This page follows a nanobody, a single-domain antibody of 115 residues, as mutations are tried on it against inosose dehydratase from Atribacterota, an enzyme of inositol breakdown. The target sequence shown may be only one domain of the protein. Every structure and every binding outcome here is computed, not observed in an experiment.

Target sequence: MFQVLAVSTNTYHNFSLDDALKGISQAGFQYLELACVRGWTEHFSLQGFSEADIRKLKEKCDLYNLKISSLSGHSDLSQPEGFENLKKAVDLAVMLGVKVVNTGSVEKESDLAVFYQYIPDLGKYALNKGIKVGLEIHGDVLKNGQAAKKIMETINHPAIGINYDTGNCIFYGDSLPEEDIIHCLPWILHIHLKDKIGGYKVWNFPTLGEGKVDFKKIISILREKKIDVPLSVEIEYSGSFDHPVTYVDECVKKSYDYLQKIIV

Starting nanobody: EVQLVESGGGLVQAGESLRLSCAASGSGVNLNDVGWYRQPPGKQREGVAAILWMGFKQYAESVKGRFAISKANAKNTVYLQMNSLRPEDTAVYYCKVYKGADSYWGQGTQVTVSS

In silico complex, binder last:
């Protein structure tokens, strides 16, 4: 169970895709979640990609013996442009043979009406192409599993589910993920394994095992409920304005070693 | 191509305030991941303040409560408000922005705080 252990290349924010591929492979991972977030971590552009661009991406991944487990096309779904961007991510996923595309949603309750108006069209688009869209636990609206349950019941679409982010549940939702995750289990299609130091709105997402998230309990719940989905490590740094890529590589390696101890 | 121009530096006395500006030009400038750094005389460049994912802000411990980073997206400009200045704040101040994996620095602006 849990045969897909990945690292989100957002972990390598402000480093190249090549840096990410090298570090992820050297740590022992066999999968990556490709970050395609314009204006943040854009390891592959959704803007006008060609078959040649995709071929070069696959060749790079093959060089490091890595497979793409999922895409992150994090978009503002309070805007029609965000939904169009996600359709591009769905098209990329089809061309890569990837089944999951992850995204943000809305940051304000007042935007839910627009979100609910357009999300069914994205769901239909993804379904027709055999792709599932994971809404990440992220922001002040989709802040935890309880909020996710309500939103999923409203959407009620087979191609739309949850990317459960364990650290964001604490940061945005002031909730313990090992307790909160039970509220949205039926909709989980992807996990961000993100650790946490401090609480609500304290920006600190360390190497896995160095924070307070009870990953052993979360893994136990997923096993008991037979939820076999990609697990993607995401580390977001704090306390340092600049750090060398070797620092990130060390954090990724330590996270791999930690996961080998708790998943087996 | 990205160009950054810092301004607002100068000579001030301890306890006074300065406001630094960093005007960015060029397409593709990402004001969502920007920072201020400083290089004190004879020391390595160090981080001062940054705007992170979704507008969250980070400060060096030595400046917390005294400095404030902000931005005006419409003007393509990042600011650093520096209050209660101390002689140890004397440095050349640089802004930094990212475009993908590439980073861009301004030319720097001198801040000198006399006791």

Residues are numbered sequentially along each chain, so the nanobody numbers do not follow an antibody scheme.

The site on the target is mostly loops, rich in aromatic side chains. One stretch holds H13, N14, F15 and S16, and another holds V37, G39 and W40. Around them lie H74, E107, H138, K201 and W203, the helical pair F171 and Y172, and a loop running from S238 to D242. The site therefore offers flat greasy surfaces, several polar groups and two acids, E107 and D242.

In the starting model, the nanobody's CDR1 reaches this site through N30 and D33. Its CDR2 lays L52, W53, M54 and F56 against the target's aromatic and polar residues. Its CDR3 brings K96 to the target's D242, Y98 to N14, and A101 to F15 and S16. Each mutation below is made on the running best, which at first is this starting nanobody.

Problem: In the computational model, do Y98->N and A101->S, both in CDR3, together tighten or loosen the complex with the target?

Solution: They tighten the complex, and the pair becomes the running best. Y98 rests on the target's N14, and N98 still does. A101 sits against F15 and S16, and S101 keeps both. In CDR1, a hydrogen bond to the backbone of the target's G39 passes from N30 to N32. Smaller, more polar side chains may suit this polar edge, but the two mutations come together, so neither can take the credit.

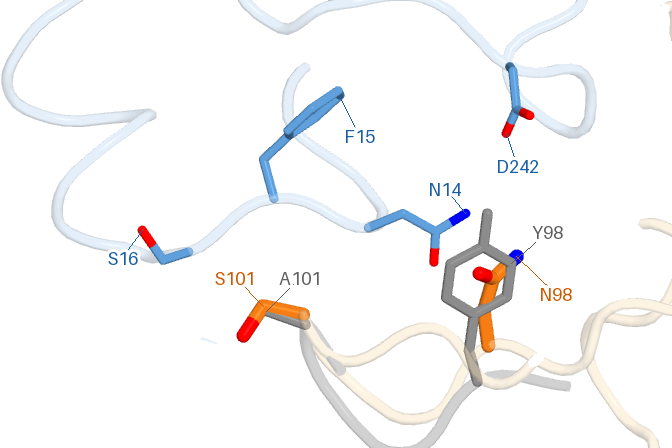
Close-up of Y98->N and A101->S, with the old side chains gray, the new ones orange, and the target's N14, F15, S16 and D242 blue. Each close-up shows one of several predicted models, with close polar atoms joined by dashes; the text counts only contacts that most of the models share.

Problem: How do D102->N and S103->A, at the end of CDR3, change affinity for the target?

Solution: They probably raise it, and the running best now carries both. Neither D102 nor S103 has a steady contact with the target, and neither N102 nor A103 gains one. The mutations remove a negative charge and a hydroxyl group, but the contacts do not say why that helps, or which of the two matters.

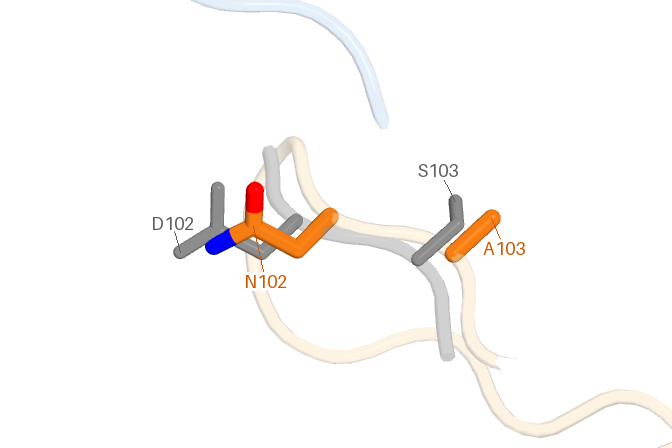
Close-up of D102->N and S103->A, with no target residue near enough to be drawn.

Problem: Good or bad for binding: M54->K, in CDR2?

Solution: Bad, the model predicts, and the running best keeps M54. The methionine lies against the target's E107, while the lysine hardly touches it. Opposite charges might be expected to attract here, yet no salt bridge appears. A likely reason for the loss is that the flexible, greasy methionine gives up its packing and the charged lysine puts nothing firm in its place.

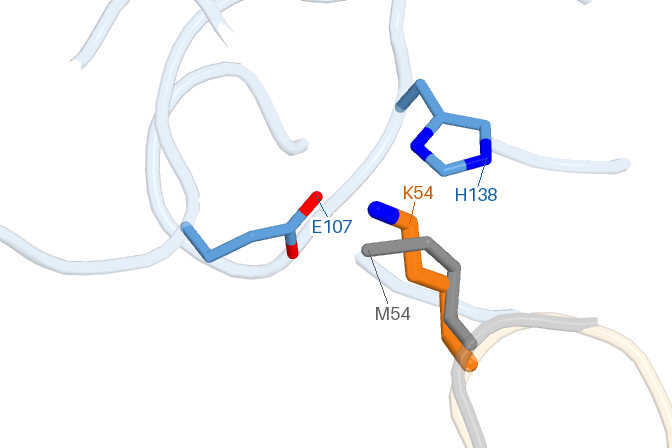
Close-up of M54->K, with the target's E107 and H138.

Problem: In what direction, if any, would L52->G, in CDR2, move binding to the target?

Solution: Downward, and by a large step in the prediction, so L52 stays. The leucine packs against the target's W203. Glycine has no side chain to do the same, and the model finds no reliable placement for the mutant, so its new contacts cannot be read. Losing a greasy side chain beside a tryptophan is the plausible cause.

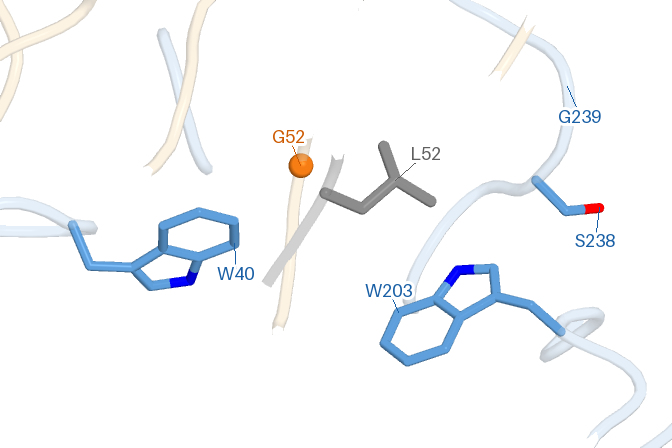
Close-up of L52->G, with the target's W40, W203, S238 and G239.

Problem: Does D33->W, in CDR1, reduce binding to the target?

Solution: Yes, it reduces it greatly in the model, and the running best is unchanged. D33 hydrogen-bonds to the target's H13 and N14 and also packs on W40. Tryptophan is far larger and has no acid group, which probably costs those polar contacts. The mutant's pose is too uncertain to show what replaces them.

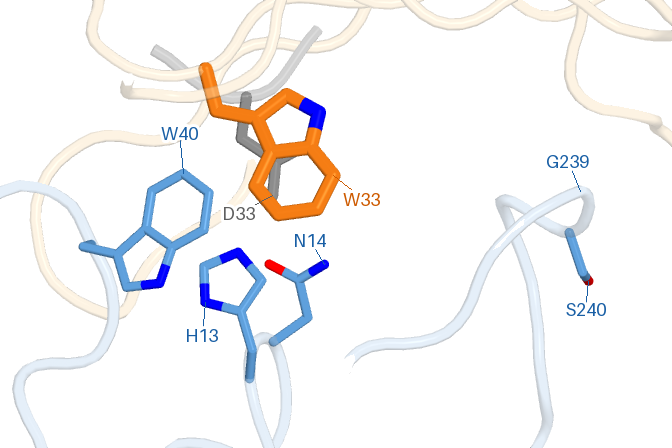
Close-up of D33->W, with the target's H13, N14, W40, G239 and S240.

Problem: True or false: D33->M, at that same CDR1 position, makes the binder a weaker binder of the target.

Solution: True, it becomes much weaker by prediction, and D33 is retained. The aspartate's place is the same, bonded to the target's H13 and N14 and resting on W40. Methionine is greasy and uncharged, so it is unlikely to replace the acid's hydrogen bonds. Once more the model gives no trustworthy pose from which to read new contacts.

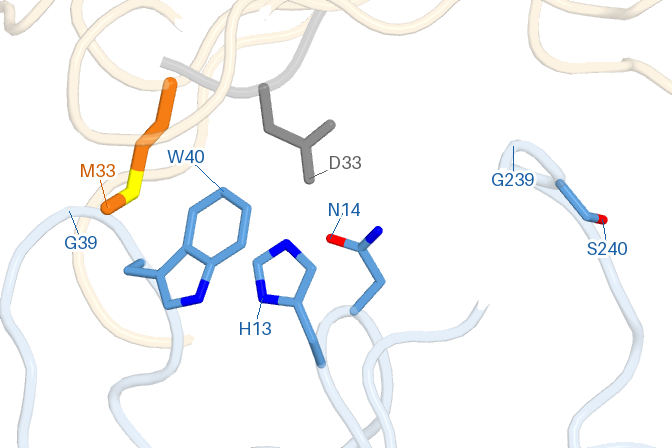
Close-up of D33->M, with the target's H13, N14, G39, W40, G239 and S240.

Problem: In the computational model, do F56->Y and Y59->L, both in CDR2, tighten or loosen the complex with the target?

Solution: They loosen the complex, and neither is kept. F56 packs against the target's F171, Y172, K201 and W203, whereas Y56 holds only F171 and W203. Residue 59 has just a glancing touch on F241 before and after. Q58 of the nanobody picks up packing on G239, which does not make up the difference. The tyrosine's added hydroxyl may fit this greasy pocket less well, but the pair leaves the share of each mutation open.

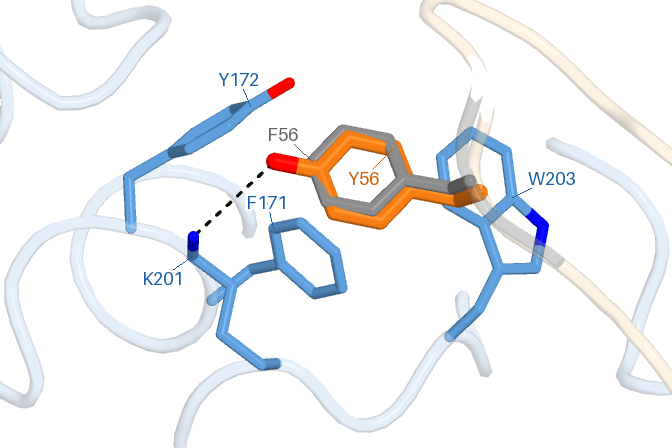
Close-up of F56->Y, with the target's F171, Y172, K201 and W203.

Problem: How do F56->Y, in CDR2, and S101->D, in CDR3, change affinity for the target when made together?

Solution: They probably lower it, and by a lot, so the running best stands. Here Y56 keeps all four of the phenylalanine's neighbors and adds a hydrogen bond to the target's K201. Q58 also gains packing on G239. On the other side, D101 keeps S16 but loses F15, and N32 loses its hydrogen bond to the backbone of G39. The visible losses lie on the CDR3 and CDR1 side, which hints that a charged aspartate is poorly placed beside F15, though the pair does not prove it.

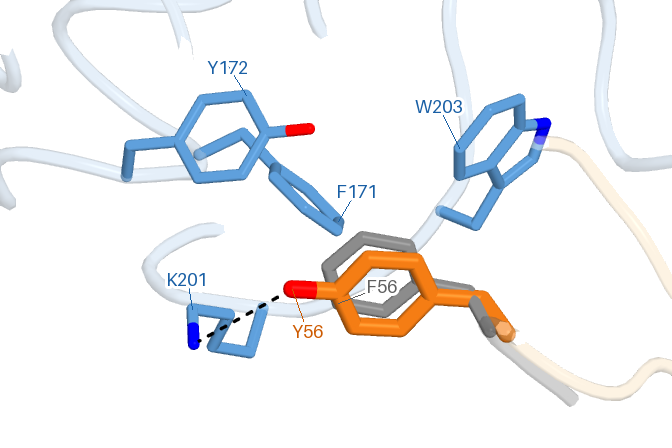
Close-up of F56->Y, with the target's F171, Y172, K201 and W203.

Problem: Good or bad for binding: V34->L, in CDR1, with K96->R, in CDR3?

Solution: Bad, and severely so in the prediction; both original residues remain. V34 has no steady contact with the target, while K96 forms a salt bridge with D242. Arginine keeps the positive charge but is bulkier, so charge alone may not be enough at this spot. With no dependable pose and two mutations at once, the fault cannot be assigned to either.

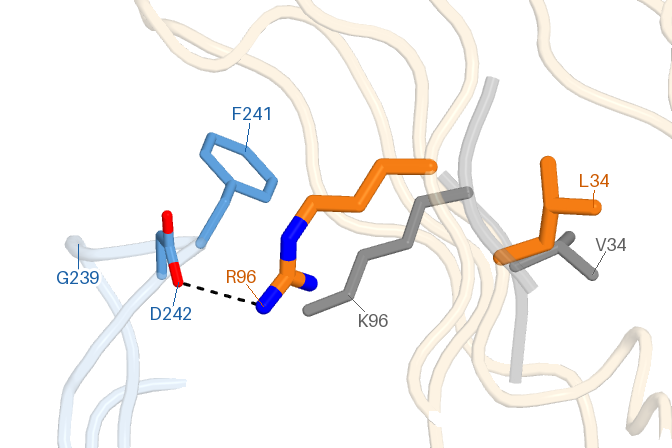
Close-up of V34->L and K96->R, with the target's G239, F241 and D242.

Problem: In what direction, if any, would N98->K, in CDR3, move binding to the target?

Solution: Downward, a long way according to the model, so N98 is kept. The asparagine packs on the target's N14. Lysine is longer and carries a charge, and it may not settle beside that small polar neighbor. Its contacts stay unknown, because the mutant has no pose the model can stand behind.

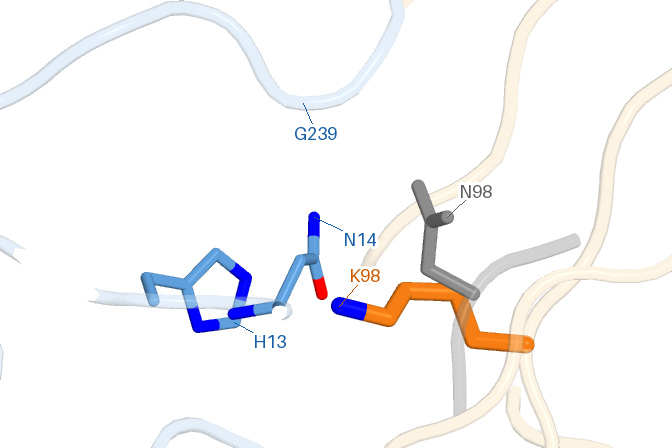
Close-up of N98->K, the variant laid onto the earlier design's pose, with the target's H13, N14 and G239.

Problem: Does S101->N, in CDR3, reduce binding to the target?

Solution: Yes, the predicted drop is large, and S101 stays in the running best. The serine packs on the target's F15 and S16, but N101 holds only F15. N32 also loses its hydrogen bond to the backbone of G39. Asparagine is polar like serine but bigger, so size is the likelier problem. Because this mutation is made alone, the loss belongs to it.

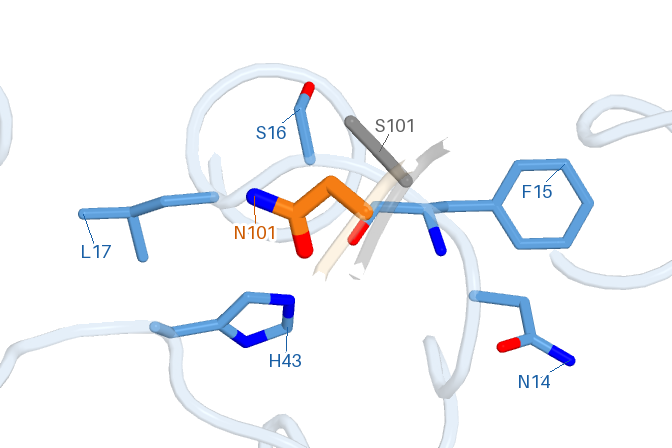
Close-up of S101->N, with the target's N14, F15, S16, L17 and H43.

Problem: True or false: W53->Q and F56->L, both in CDR2, make the binder a weaker binder of the target.

Solution: True, it becomes far weaker in the model, and both aromatics remain. W53 packs on the target's V37, W40, H74, H138 and W203, and hydrogen-bonds to H138. F56 covers F171, Y172, K201 and W203. Glutamine and leucine both lack an aromatic ring, which probably weakens the hold on this ring-rich surface. The model does not place the mutant confidently, and the two effects cannot be separated.

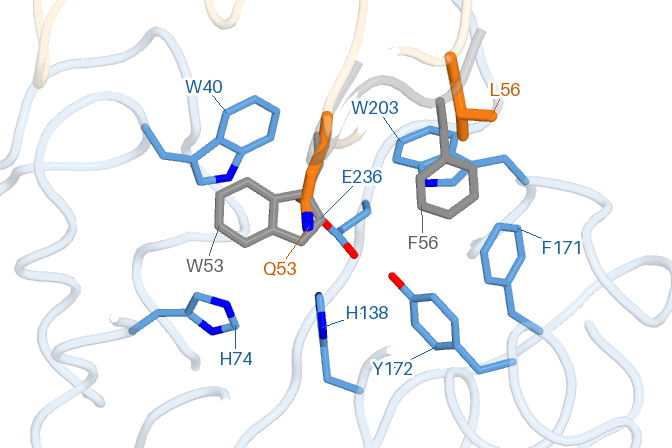
Close-up of W53->Q and F56->L, with the target's W40, H74, H138, F171, Y172, W203 and E236.

Problem: In the computational model, do G100->Y and S101->L, side by side in CDR3, tighten or loosen the complex with the target?

Solution: They loosen it markedly, and the running best does not change. G100 only grazes the target's N14, and Y100 grazes N14 and E42. L101 still packs on F15 and S16, as the serine does. Elsewhere, Y37 loses its hydrogen bond to the backbone of F241. Two larger, greasier side chains may crowd this edge, but the contacts explain little of so big a drop and do not divide the blame.

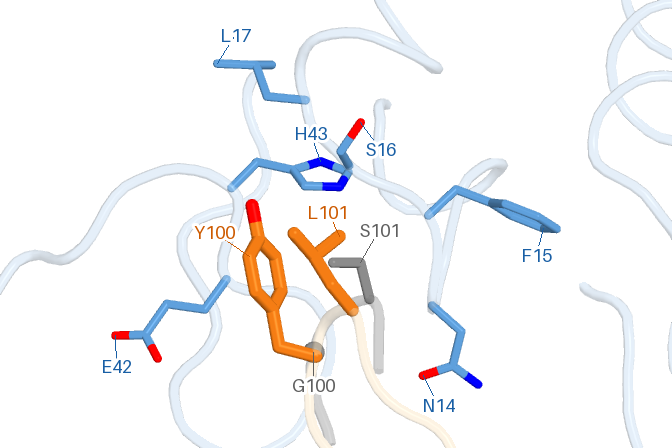
Close-up of G100->Y and S101->L, with the target's N14, F15, S16, L17, E42 and H43.

Problem: How does K99->Q, in CDR3, change affinity for the target?

Solution: It probably raises it, and Q99 joins the running best. Neither the lysine nor the glutamine has a steady contact with the target. Y37 even loses its hydrogen bond to the backbone of F241. The mutation removes a positive charge, but nothing in the contacts explains the gain.

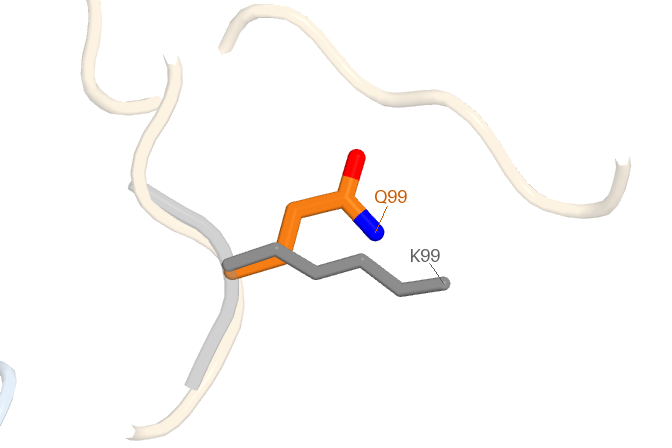
Close-up of K99->Q, with no target residue near enough to be drawn.

Problem: Good or bad for binding: D33->S, in CDR1, with W53->R, in CDR2?

Solution: Bad, with a large predicted loss, so D33 and W53 both stay. D33 supplies hydrogen bonds to the target's H13 and N14 and packing on W40. W53 spreads over V37, W40, H74, H138 and W203 and bonds to H138. Serine is small and polar but has no acid group, and arginine is large but not aromatic, so each probably gives up something the site uses. The mutant's pose is unreliable, and the pair hides which change costs more.

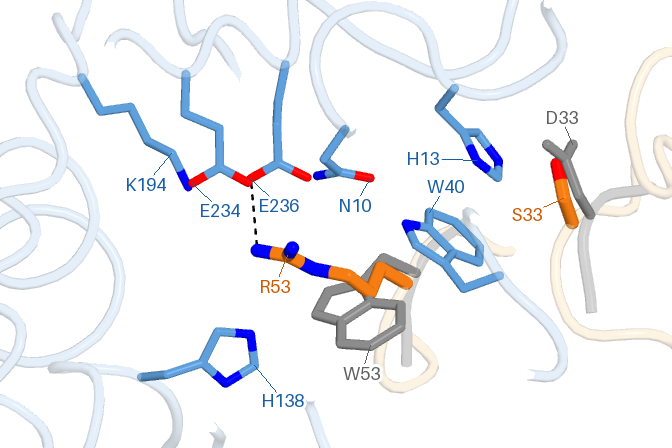
Close-up of D33->S and W53->R, with the target's N10, H13, W40, H138, K194, E234 and E236.

The overall best is the starting nanobody with Y98->N, K99->Q, A101->S, D102->N and S103->A, all in CDR3. It is predicted to bind far better than the start, and its modelled interface is held with moderate confidence.

Final nanobody: EVQLVESGGGLVQAGESLRLSCAASGSGVNLNDVGWYRQPPGKQREGVAAILWMGFKQYAESVKGRFAISKANAKNTVYLQMNSLRPEDTAVYYCKVNQGSNAYWGQGTQVTVSS

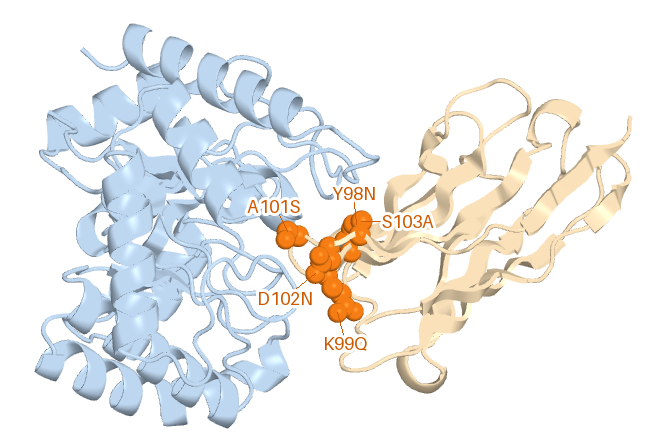
The whole final complex, target pale blue and binder pale orange, with the side chains that differ from the start as orange spheres.

What does this target want from a binder? The predictions favor an aromatic and greasy CDR2: L52 on the target's W203, W53 across W40, H74, H138 and W203, and F56 over F171 and Y172. Glycine at 52 fails by itself, while the evidence at 53 and 56 comes only from paired mutations. M54 is better left uncharged than made lysine.

In CDR1, they favor an acid at 33 to meet H13 and N14; tryptophan and methionine each fail there alone, and serine fails in company. In CDR3, they favor K96 facing D242, although its swap to arginine was tested only alongside another change. They also favor a small polar residue at 98, where lysine fails, and serine at 101, where asparagine fails alone and aspartate and leucine fail in pairs.

Changes at 99, 102 and 103 accompany predicted gains without touching the target, so residues outside the contact surface deserve testing too, even when the reason stays unknown.